Mutating a nanobody against a HicB family antitoxin

The target was a type II toxin-antitoxin system HicB family antitoxin from Actinomycetota: MFDVVIVAESEGGYSVFVPELPSVATQGETIEEARTNAQEAIEGYLEVMHEDGLPIPSVHRDRVAVHAA

The starting nanobody, numbered sequentially like the target: QVQLQESGGGLVQPGGSLRLSCAASGSSRLPNLMGWYRQPPGKQREWVATINILGTIDYADSVKGRFAISRDNAKNTVYLQMNDLKPEDTAVYYCNALLGRRRSWGQGTQVTVSS

All structures and binding effects described here were predicted by computation, and none was measured.

The first step changed I to V at position 53, in the binder's CDR2, where isoleucine lay against the target's strand residues A25, T26 and Q27. The mutation was favored by the calculation and became the running best. Valine kept all three contacts, while binder L54 gained packing against target S15 and binder D58 a hydrogen bond to target S23. Losing one carbon may have let the loop settle more comfortably on the strand.

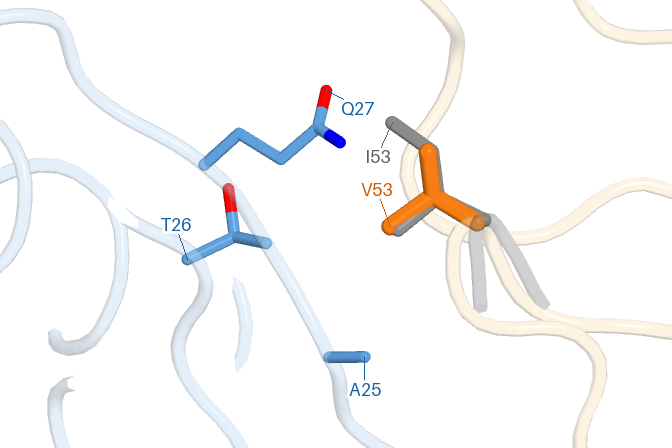
I to V at position 53 beside target A25, T26 and Q27, with the old side chain gray, the new one orange and target residues blue. Each close-up shows one of several predicted models, with close polar atoms joined by dashes; the text goes by what most predictions agree on, which may be fewer bonds.

The next mutation, V to N at position 53, put a polar amide in place of the valine resting on target A25, T26 and Q27. The calculation strongly disfavored it, and valine stayed. Asparagine only grazed those residues, and binder L54 lost its contact with target S15. This patch probably needed a nonpolar, branched side chain to sit snugly against it.

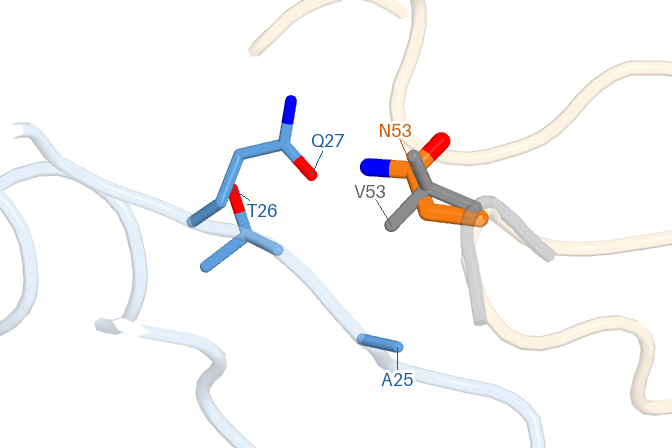
V to N at position 53, with target A25, T26 and Q27.

In CDR1, L to P at position 33 replaced a leucine that only brushed target S23 and Y45 in the running best. This was strongly disfavored and was dropped. The model could not place the mutant with confidence, so its contacts could not be read. Proline restricts the backbone and lacks an amide hydrogen, which may have disturbed the end of the loop.

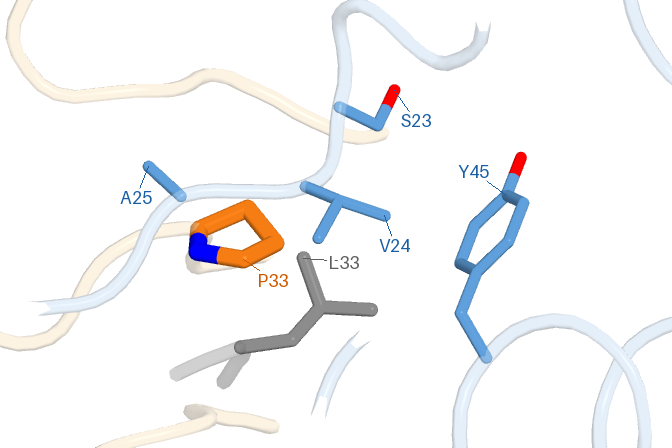
L to P at position 33, with target S23, V24, A25 and Y45.

Nearby, L to F at position 30 enlarged a CDR1 residue that had made only faint contact with target Q27. The calculation disfavored the change, so leucine remained. Phenylalanine found no stable partner on the target. Binder L33 and L98 gained packing against target Y45, but binder D58 lost its hydrogen bond to target S23. The ring may have shifted the binder without adding a contact of its own.

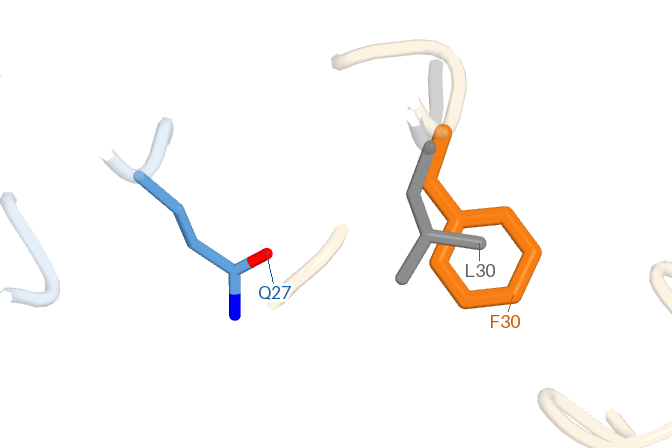
L to F at position 30, with target Q27.

The following step was L to R at position 33, again replacing the leucine at the fringe of target S23 and Y45. It was favored by the calculation, and R33 joined V53 in the running best. Arginine hydrogen-bonded to the backbone of target S23 and packed against Y45. It may have filled this space better than leucine, although the step could not show whether the hydrogen bond itself mattered.

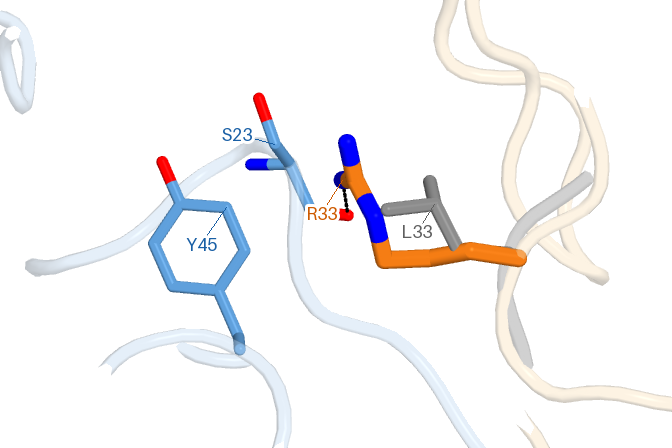
L to R at position 33, with target S23 and Y45.

In CDR3, R to K at position 101 altered an arginine that lay along the target's helix at E40, E43 and G44 and formed salt bridges with E43 and E47. The calculation was indifferent, and arginine was retained. Lysine preserved the packing and the bridge to E43 but lost the one to E47, suggesting that two bridges were more than this position required.

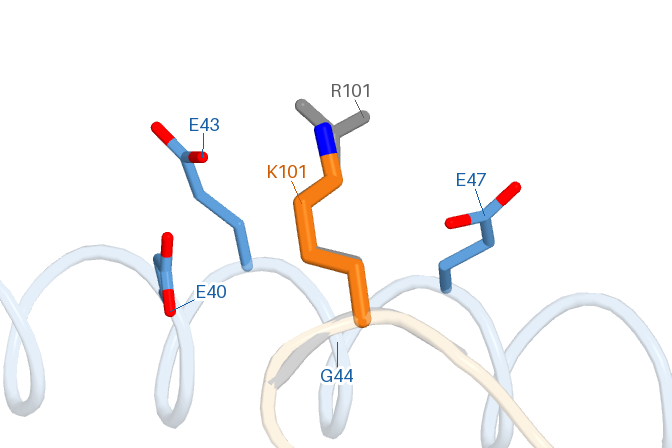
R to K at position 101, with target E40, E43, G44 and E47.

Another step, R to H at position 101, gave that same arginine's place among target E40, E43, G44 and E47 to a shorter, mostly uncharged side chain. It was neither favored nor disfavored, leaving the running best unchanged. Histidine packed against E40 and E43 and hydrogen-bonded to E43 and E47. Elsewhere, binder N32 gained a hydrogen bond to target T26, and binder L98 lost contact with target G44. The glutamates seemed to accept a hydrogen-bond donor about as readily as a full positive charge.

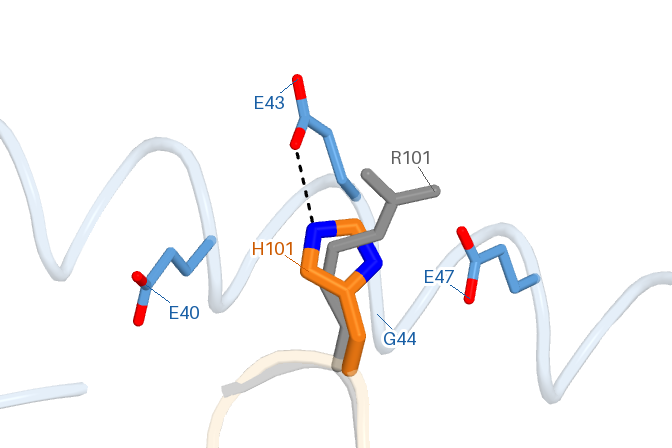
R to H at position 101, with target E40, E43, G44 and E47.

With R33 now present, V to I at position 53 restored the original residue in place of the valine against target A25, T26 and Q27. The reversal was disfavored by the calculation and discarded. Isoleucine touched the same three residues, so the contacts did not explain the difference. The result agreed with the first step, however, and pointed to a tight limit on size.

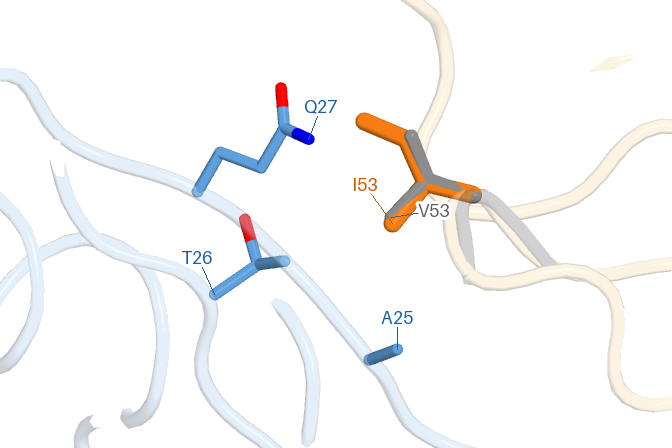
V to I at position 53, with target A25, T26 and Q27.

Back in CDR1, N to D at position 32 introduced a negative charge where asparagine had only skimmed target A25, T26 and A41. The calculation favored this mutation, which was carried forward with R33 and V53. Aspartate packed against T26 and hydrogen-bonded to it. Binder R29 also rearranged, giving up its salt bridge with target E40 for a hydrogen bond to T26 and packing against N37. A carboxylate is a strong hydrogen-bond acceptor, and it probably helped anchor the loop at the threonine.

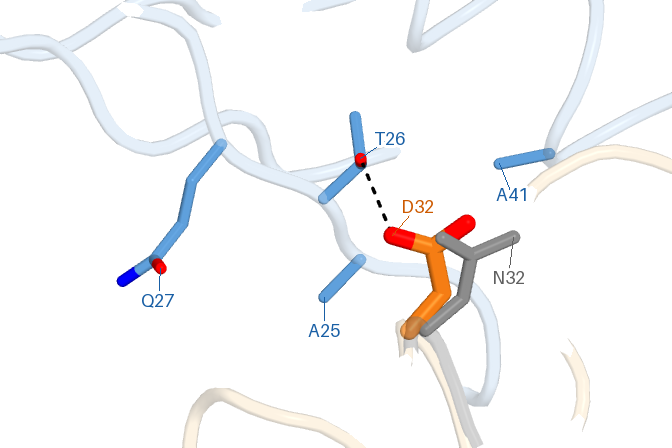
N to D at position 32, with target A25, T26, Q27 and A41.

In CDR2, D to E at position 58 lengthened the acidic side chain that hydrogen-bonded to target S23. The calculation showed no real preference, and aspartate was kept. Glutamate made the same bond, so the serine was apparently within reach of a carboxylate at either length.

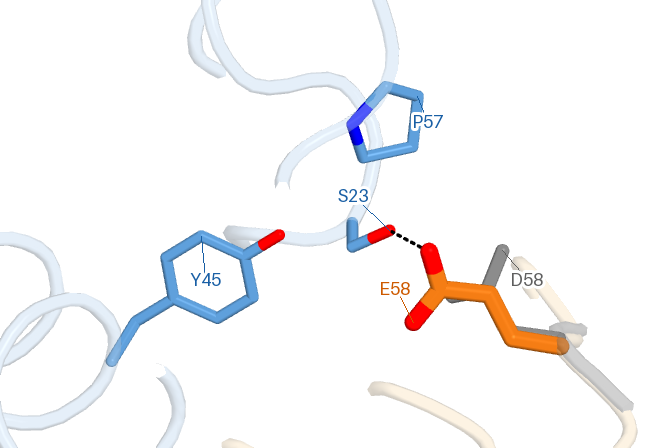
D to E at position 58, with target S23, Y45 and P57.

The step L to M at position 98 concerned a CDR3 leucine that rested on G44 and V48 of the target's helix. The two versions came out about even, and leucine stayed. Methionine covered the same pair of residues. Glycine has no side chain and leaves a shallow hollow beside the valine, which either nonpolar residue could plausibly fill.

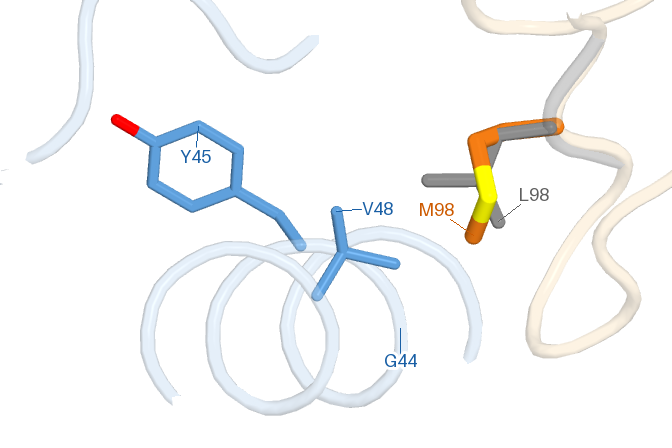
L to M at position 98, with target G44, Y45 and V48.

V to N at position 53 was then tried on the design carrying D32 and R33, where valine still lay across target A25, T26 and Q27. It was disfavored by the calculation and set aside. Asparagine held on to A25 alone, and binder L54 again lost target S15, although binder N52 gained a hydrogen bond to the backbone of target P22. The extra bond apparently could not make up for poorer packing along the strand.

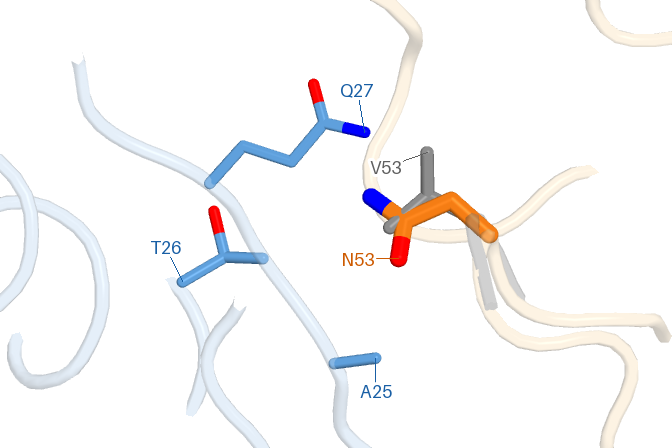
V to N at position 53 in the design carrying D32 and R33, with target A25, T26 and Q27.

Next, D to S at position 32 replaced the aspartate that packed against and hydrogen-bonded to target T26. The calculation disfavored serine, and D32 was retained. Serine came only into light contact with target A25 and A41, while binder R29 left T26 and N37 and returned to its salt bridge with E40. This undid the changes seen when aspartate arrived, suggesting that the carboxylate supported both CDR1 hydrogen bonds to T26 in a way that neither neutral residue did.

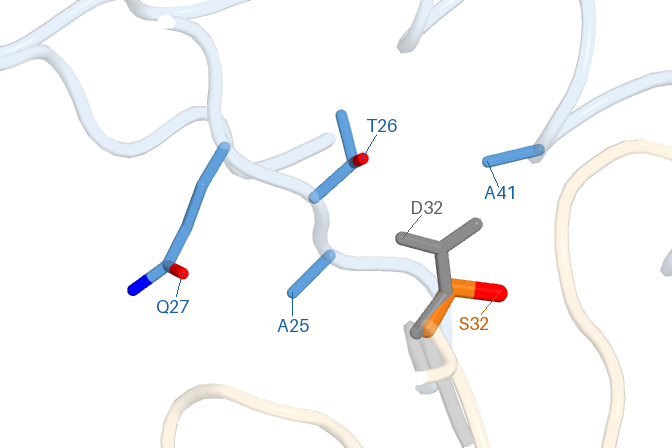
D to S at position 32, with target A25, T26, Q27 and A41.

In CDR3, R to Y at position 103 exchanged an arginine that packed against target V48 and formed salt bridges with E51 and D52. This mutation was disfavored, so arginine remained. Tyrosine kept the contact with V48 but lost both bridges. The likely cost was leaving two neighboring acidic groups without a positive partner.

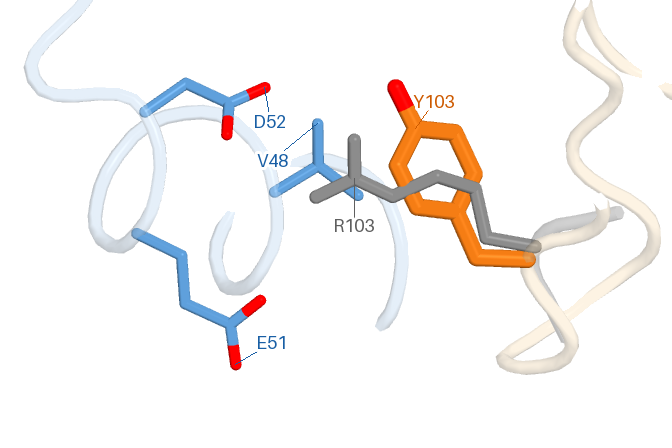
R to Y at position 103, with target V48, E51 and D52.

R to F at position 33 put an aromatic ring where arginine had bonded to the backbone of target S23 and packed against Y45. The calculation rated the two about equally, and R33 stayed. Phenylalanine packed against target S23, V24 and Y45, while binder N52 lost its packing against S23. Broader nonpolar contact may have compensated for the missing hydrogen bond, which was evidently not essential.

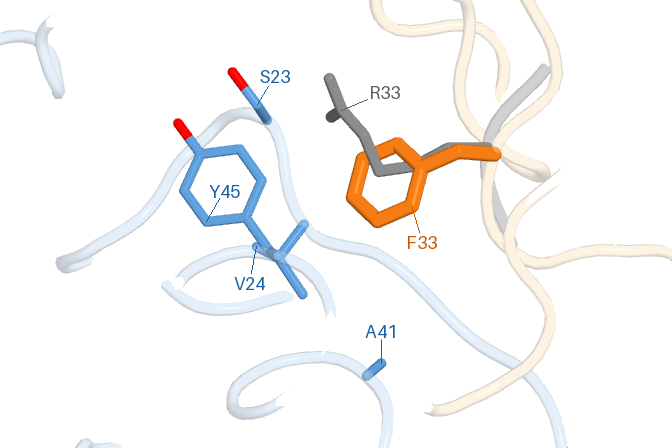
R to F at position 33, with target S23, V24, A41 and Y45.

With R to I at position 33, the arginine's contacts with target S23 and Y45 were tested against a smaller, branched side chain. The mutation was neither favored nor disfavored and was not adopted. Isoleucine only grazed target S23, V24 and Y45, but binder D32 gained packing against target A41, binder L98 against target Y45, and binder N52 a hydrogen bond to the backbone of target P22. These adjustments may have offset the loss, though the contacts did not clearly explain why isoleucine matched arginine when leucine had not.

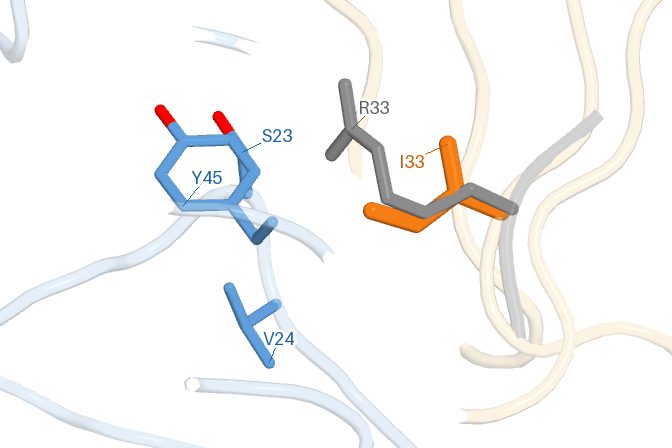
R to I at position 33, with target S23, V24 and Y45.

The best design overall carried N to D at position 32, L to R at position 33 and I to V at position 53. The calculation strongly favored it over the starting nanobody, and its interface was predicted with confidence.

Its sequence was: QVQLQESGGGLVQPGGSLRLSCAASGSSRLPDRMGWYRQPPGKQREWVATINVLGTIDYADSVKGRFAISRDNAKNTVYLQMNDLKPEDTAVYYCNALLGRRRSWGQGTQVTVSS

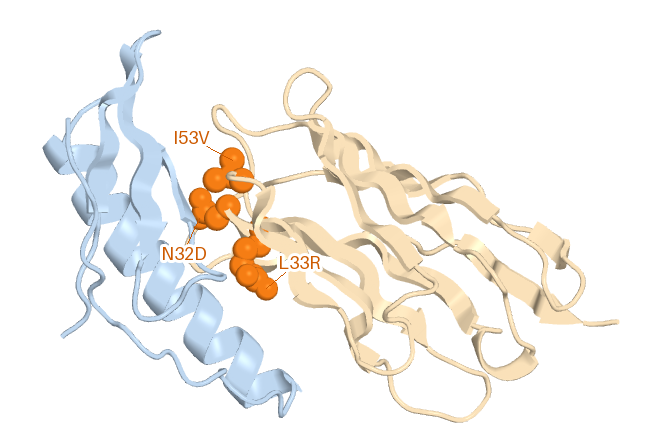
The whole final complex, with the target pale blue, the binder pale orange and the side chains that differ from the start as orange spheres.

Along the target's A25 to Q27 strand, the predictions favored a small, branched, nonpolar side chain at binder position 53 and an aspartate at position 32, which joined binder R29 in hydrogen-bonding to target T26. Near target S23 and Y45, binder position 33 accepted arginine, phenylalanine or isoleucine about equally, and either aspartate or glutamate at position 58 could bond to S23.

On the target's helix, the predictions favored arginine at binder position 103, facing E51 and D52. Position 101 tolerated arginine, lysine or histidine among the glutamates, and position 98 took leucine or methionine over G44 and V48. Binder Y37, W47, N52 and L54 also contacted the target, at D52, L54, S23 and A25, and S15 and A25 respectively, but were never varied, so their preferences remained unknown.

The predictions argued most strongly against proline at binder position 33 and asparagine at 53. They also argued against isoleucine at 53, leucine at 33, phenylalanine at 30, asparagine or serine at 32, and tyrosine at 103.